Mutating a minibinder against a FabA-like domain protein

The surface this binder covered on its target, a FabA-like domain protein from Neisseria, consisted of a helical face, the strand segments beside it and a few flanking loops. It offered exposed backbone for hydrogen bonding and plenty of nonpolar side chains, with some charged ones among them. The binder had 66 residues, with four strands and a helix. All structures and binding outcomes here were computed, not measured.

Target sequence: MVLIDRINRYGDYFVEAGTQIRSDHILLVDGMLPYTAFIELMAQAVGAYAGIQARKNAQPVRLGFLLGTRKLEIFTQSVPVGTHLLATAHMSIQDVGGMGVFDCELRWTDAPETSSKTLPSDGILARASLNVYSPEHPVETT

Starting binder: QLKKMIKFFMFMVVTTDKKEFEKGAKLGEEQIQKEIDENPDYKFEVRTYEKKYGDIYTYIRTALEV

Each variant was made from the current lead, meaning the best design up to that point, and compared with it. The starting binder was the first lead.

The first variant combined F11L and V13G in the binder's second strand. F11 had rested on target L66, while V13 only grazed target L63. For this pair, predicted binding was about steady, so neither mutation was kept. L11 lay against target F65, and binder K7 and F9 picked up target T69 and G68, which may have offset the loss of bulk.

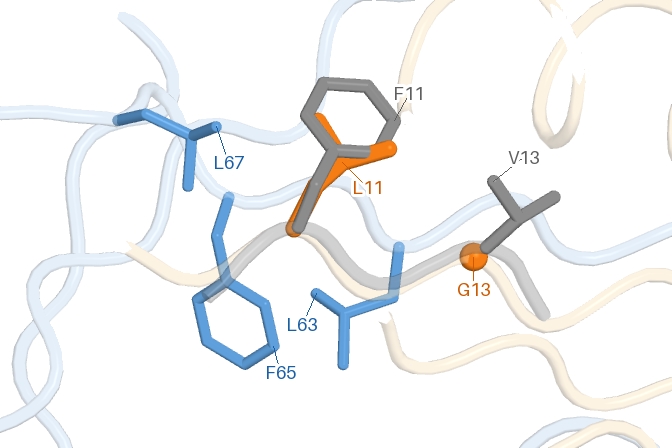
F11L and V13G near target L63, F65 and L67, with old side chains gray, new ones orange and target residues blue. Only one of the repeated predictions is pictured each time, with dashes for its possible hydrogen bonds; the text follows the consensus of the predictions, so the two can differ.

M10S in the second strand was paired with L64Y in the fourth. M10 had touched target A43 and L67, with a backbone hydrogen bond to the latter, and L64 had covered target T36 and I39. Put simply, the pair was predicted to make the binder stick less tightly. Y64 kept both partners, but S10 hardly reached the target. Losing methionine's long nonpolar chain was a plausible cause, though neither mutation was tested alone.

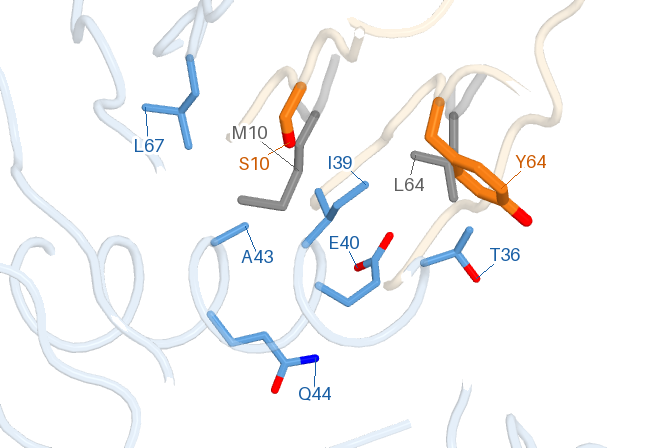
M10S and L64Y with target T36, I39, A43 and L67.

K4V changed a first-strand lysine that had only brushed target Y35 and L72. Computed binding was essentially unaltered, and the lead stayed. V4 met target I74 and formed a backbone hydrogen bond with target L72, so added contacts did not guarantee a gain.

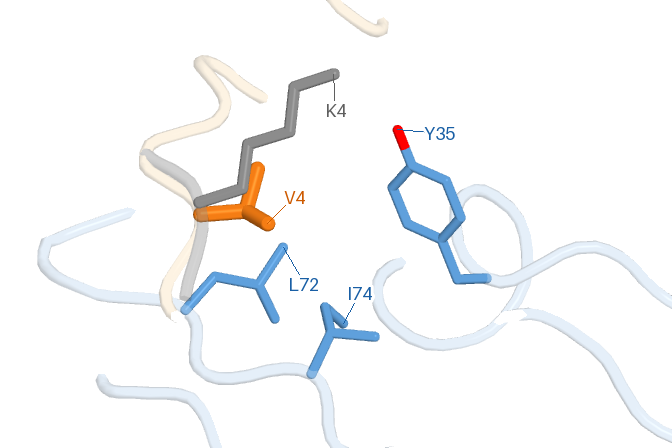
K4V beside target Y35, L72 and I74.

M10Q and V14L replaced the methionine on target A43 and L67 and a second-strand valine whose backbone bonded to target L63. After these mutations, the binder was expected to bind more loosely. Q10 kept the backbone bond to target L67 but lost the packing, and L14 lost its backbone bond. Either loss could have been responsible.

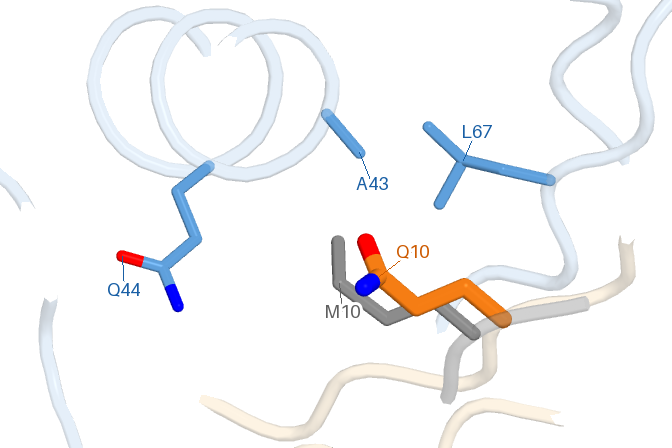
M10Q with target A43, Q44 and L67.

L64H changed the leucine lying across target T36 and I39. For this mutation, predicted binding was lower. H64 still touched T36 but no longer I39, suggesting that a polar ring suited this helical patch less well than leucine.

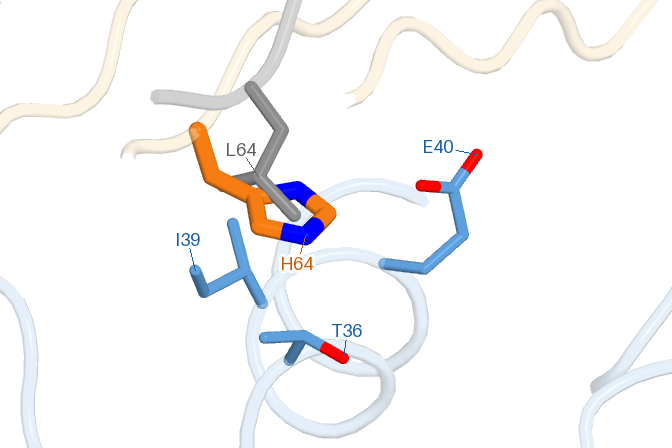
L64H near target T36, I39 and E40.

E20Y, in the binder's helix, replaced a glutamate that had leaned on target R62 and formed a salt bridge with it. In short, the modelled binder stuck more tightly, and this variant became the current lead. Y20 kept contact with R62 and also reached target P138. A broad ring against arginine and proline may have been worth more than a charge pair competing with water.

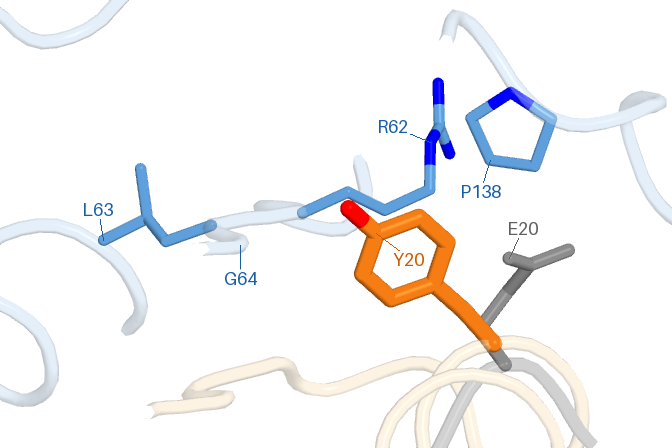
E20Y with target R62, L63, G64 and P138.

K3I altered a first-strand lysine that, in the current lead, only skimmed target I74. The computed result was tighter binding, and K3I was carried forward with E20Y. I3 made a backbone hydrogen bond with I74 and nestled against target F75 and T76, while binder L2 gained target E73 and F75. Isoleucine is nonpolar and favors strands, so it probably helped this end of the binder pair with the target.

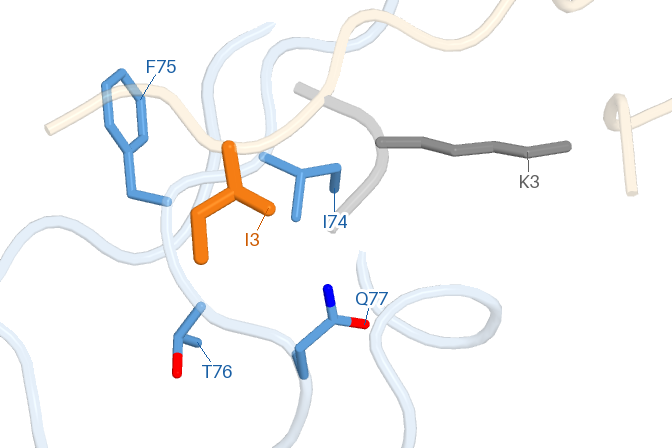
K3I alongside target I74, F75, T76 and Q77.

Y20E put glutamate back in place of the tyrosine, which by now touched target R62 and E136 through P138 and hydrogen bonded to the backbone of target P135. After this reversal, the binder was predicted to hold more loosely. E20 touched only target V61, and the binder shifted, with its L2 taking over the bond from I3 to target I74. The ring apparently helped set the overall position.

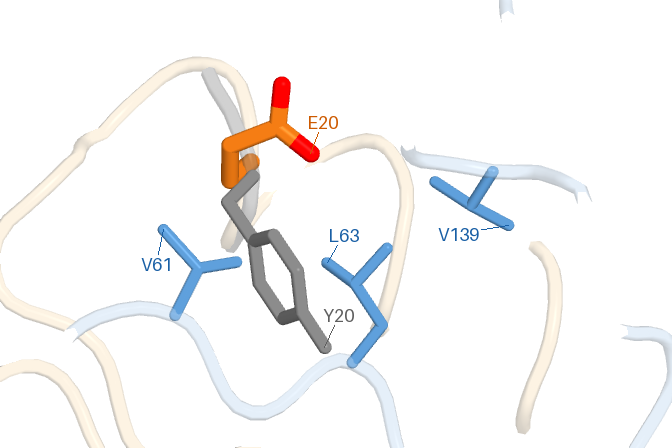
Y20E near target V61, L63 and V139.

M5G removed a first-strand side chain that had lain on target K71. For M5G, modelled binding was lower. G5 had no lasting contact, and binder K4 let go of target Y35. Both the missing side chain and glycine's flexibility could have loosened the strand.

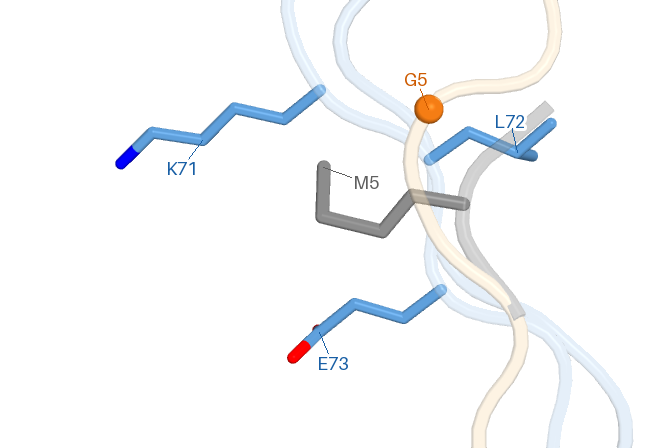
M5G beside target K71, L72 and E73.

I6L in the first strand came with Y53I in the third. I6 had touched target Y35 and I74 and bonded to the backbone of target L72, while the backbone of Y53 had bonded to target R55. Put simply, the pair made for a tighter predicted hold, and both mutations joined the current lead. L6 kept the backbone bond and sat against Y35 and L72, whereas I53 scarcely met R55. Leucine may have fitted better, but the two effects were not separated, and several polar contacts disappeared elsewhere.

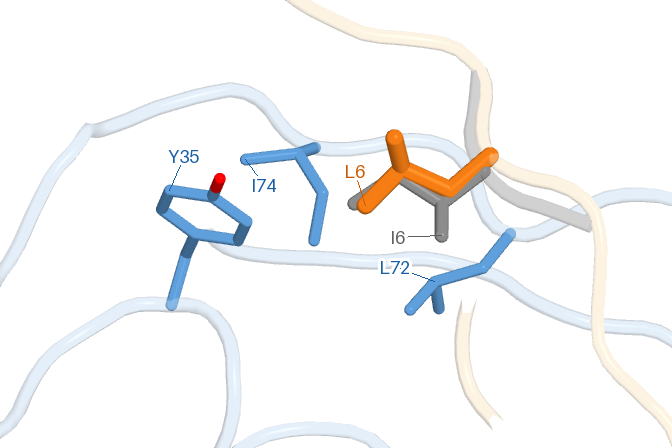
I6L with target Y35, L72 and I74.

M12F was combined with Y20E. In the current lead, second-strand M12 lay over target A43, V46 and G47, and Y20 rested on target L63. Computed binding was much weaker. F12 contacted target G47, A50 and L63, E20 was nearly out of reach, and the binder shifted, losing the bond between its I3 and target I74. This variant alone could not divide the blame.

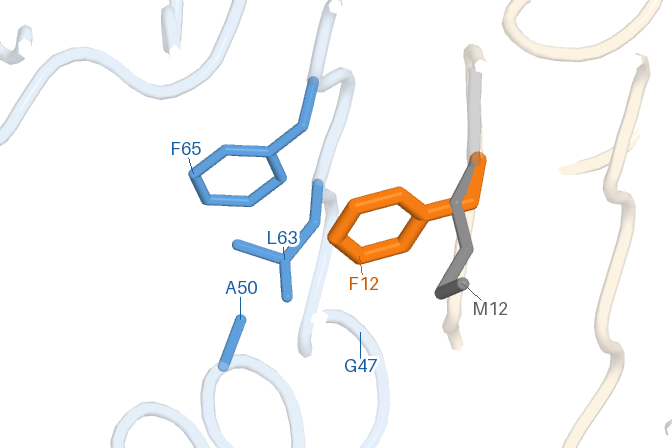
M12F among target G47, A50, L63 and F65.

V14S and T58I changed the valine now resting on target A50 and a fourth-strand threonine with no stable target contact. After both mutations, the binder was expected to bind far more loosely. S14 hydrogen bonded to the backbone of target G47, which I58 just grazed. The new polar bond evidently did not make up for what the pair cost.

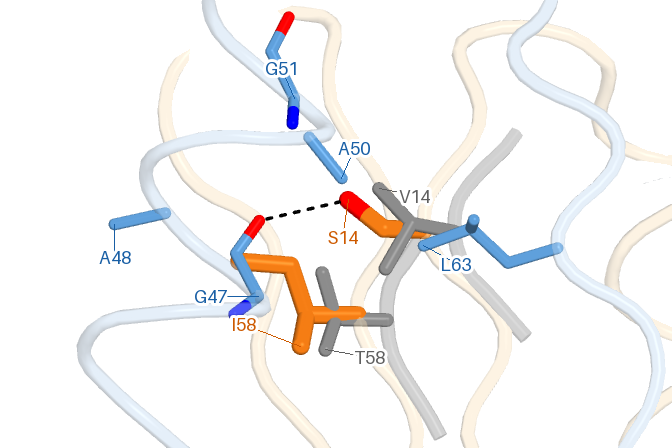
V14S and T58I near target G47, A50, G51 and L63.

V14S was also made alone, replacing the same valine on target A50. For this single mutation, predicted binding was much lower. S14 made a backbone bond to target L63 but left A50, and binder M10 lost target I39. The site seemed to need valine's nonpolar bulk, its preference for strands, or both.

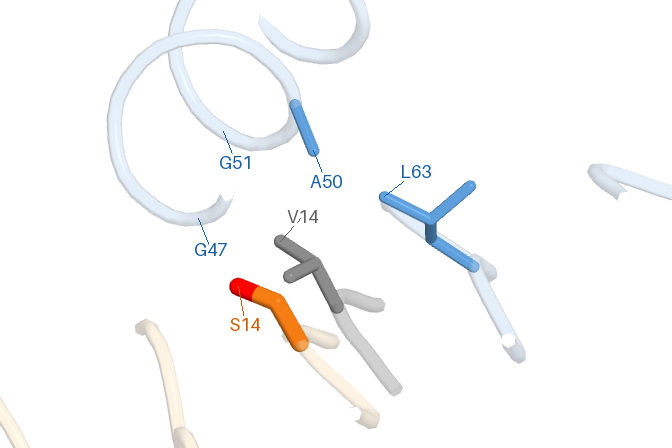
V14S with target G47, A50, G51 and L63.

Another variant joined V14S, at that A50 contact, to L27E in the binder's helix, where the leucine had only brushed target V139. In plain terms, the modelled binder stuck far less tightly. E27 made no lasting contact, while S14 stayed on target A50 and bonded to the backbone of target V61. Merely touching A50 was apparently not enough, and since serine alone had been so costly, the effect of L27E remained unclear.

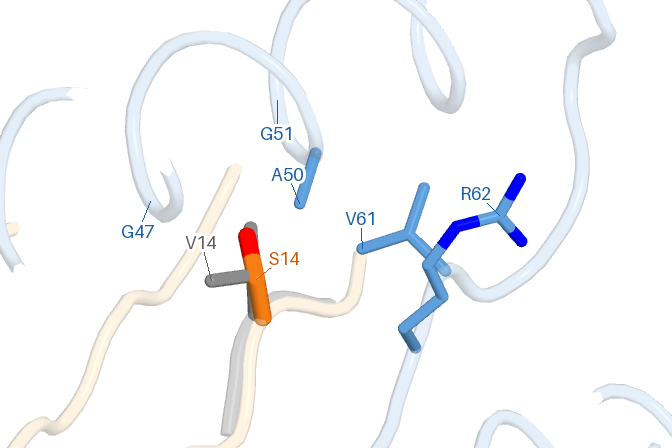
V14S beside target G47, A50, V61 and R62.

M12F alone replaced the methionine over target A43, V46 and G47. The computation gave much weaker binding. F12 touched target M1, G47, L63 and F65 but lost A43 and V46, and the binder shifted again, its I3 leaving target F75 and T76. A rigid ring probably could not follow the helix surface as flexible methionine had.

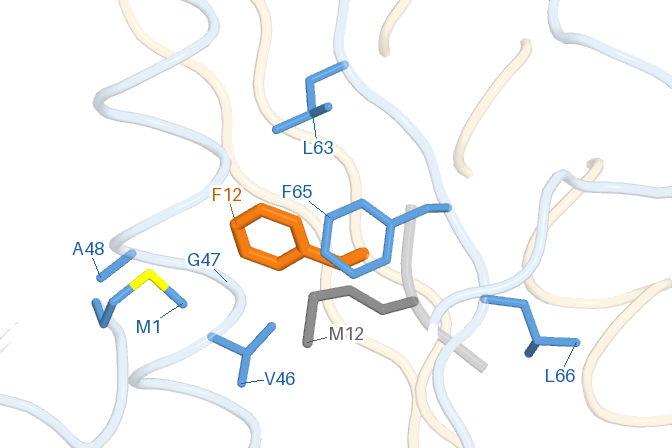
M12F with target M1, V46, G47, L63 and F65.

T58I alone changed the fourth-strand threonine that had no regular partner on the target. After T58I, the binder was predicted to bind far more loosely. I58 had no such partner either, so the contacts did not explain the result.

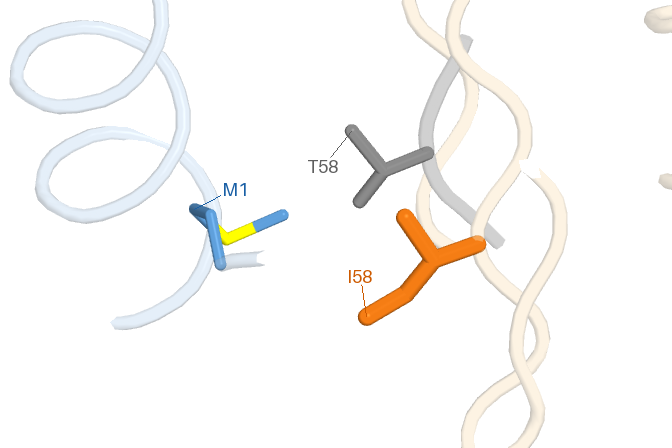
T58I shown with target M1.

V14Y put an aromatic ring in place of the valine on target A50. For V14Y, computed binding was lower. Y14 lay against target G47 and V61 and bonded to the backbone of target L63, but binder M12, Y49 and K51 each lost a contact. The ring may have crowded the interface, though it cost less than serine.

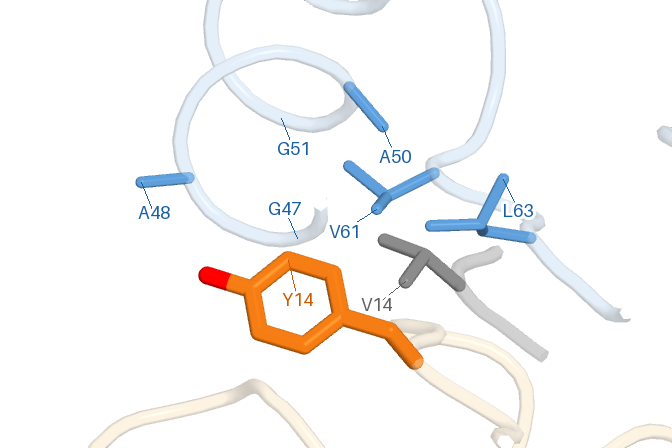
V14Y near target G47, A50, V61 and L63.

L6F enlarged the leucine seated on target Y35 and L72. Put simply, it was predicted to make the binder stick much less tightly. F6 kept Y35 and the backbone bond but traded side-chain contact with L72 for target I74, while binder K4 lost both Y35 and I74. The ring was probably too large to share that space.

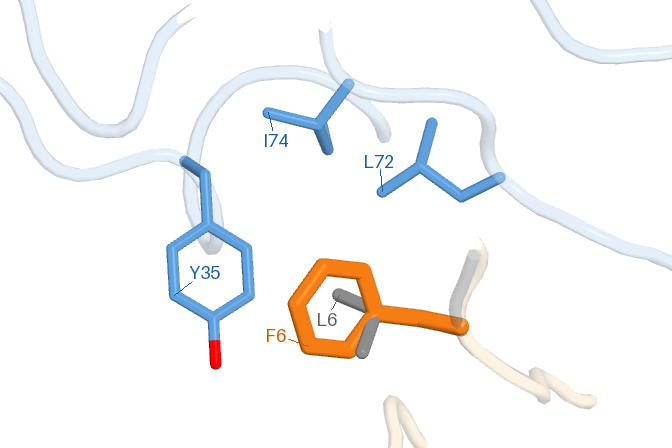
L6F with target Y35, L72 and I74.

F8I changed a second-strand phenylalanine surrounded by target I39, G68, K71, L72, A128 and L130. Computed binding came out weaker. I8 kept I39 and K71 and gained packing and a backbone bond with target R70, but no longer reached the others. Isoleucine seemed too short to fill the pocket.

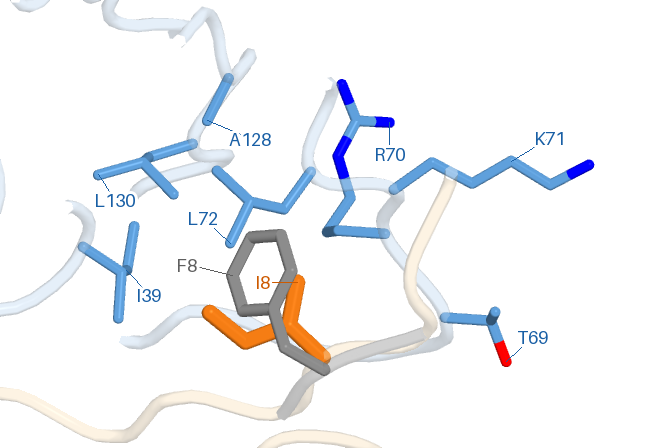
F8I among target I39, R70, K71, L72, A128 and L130.

The best design overall carried K3I, I6L, E20Y and Y53I. Its predicted binding was far better than that of the starting binder, and its interface was modelled with confidence.

Final binder: QLIKMLKFFMFMVVTTDKKYFEKGAKLGEEQIQKEIDENPDYKFEVRTYEKKIGDIYTYIRTALEV

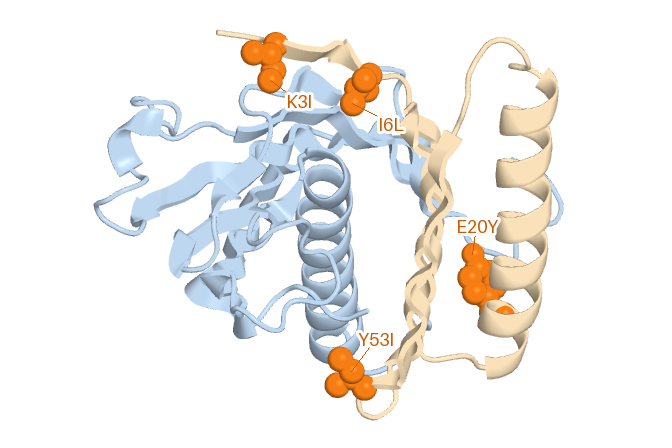
The final complex, with the target pale blue, the binder pale orange and the side chains that differ from the start as orange spheres.

The predictions favored a binder whose first strand paired with the backbone of target L72 and I74, supported by well-fitted nonpolar side chains. That meant isoleucine at binder position 3, methionine over glycine at 5, and leucine over phenylalanine at 6. Along the second strand they favored an aromatic ring at 8, reaching target A128 and L130, flexible methionine at 12 and probably 10 against the target helix, and compact valine at 14 beside target A50. Tyrosine was preferred to glutamate at binder position 20, and leucine to histidine at 64.

The predicted choices to avoid on the binder were polar replacements at these nonpolar contacts, especially serine at 14, and aromatic rings at 6, 12 or 14, where fit appeared to matter more than bulk. The predictions also strongly favored threonine over isoleucine at 58, even though neither made steady contact with the target.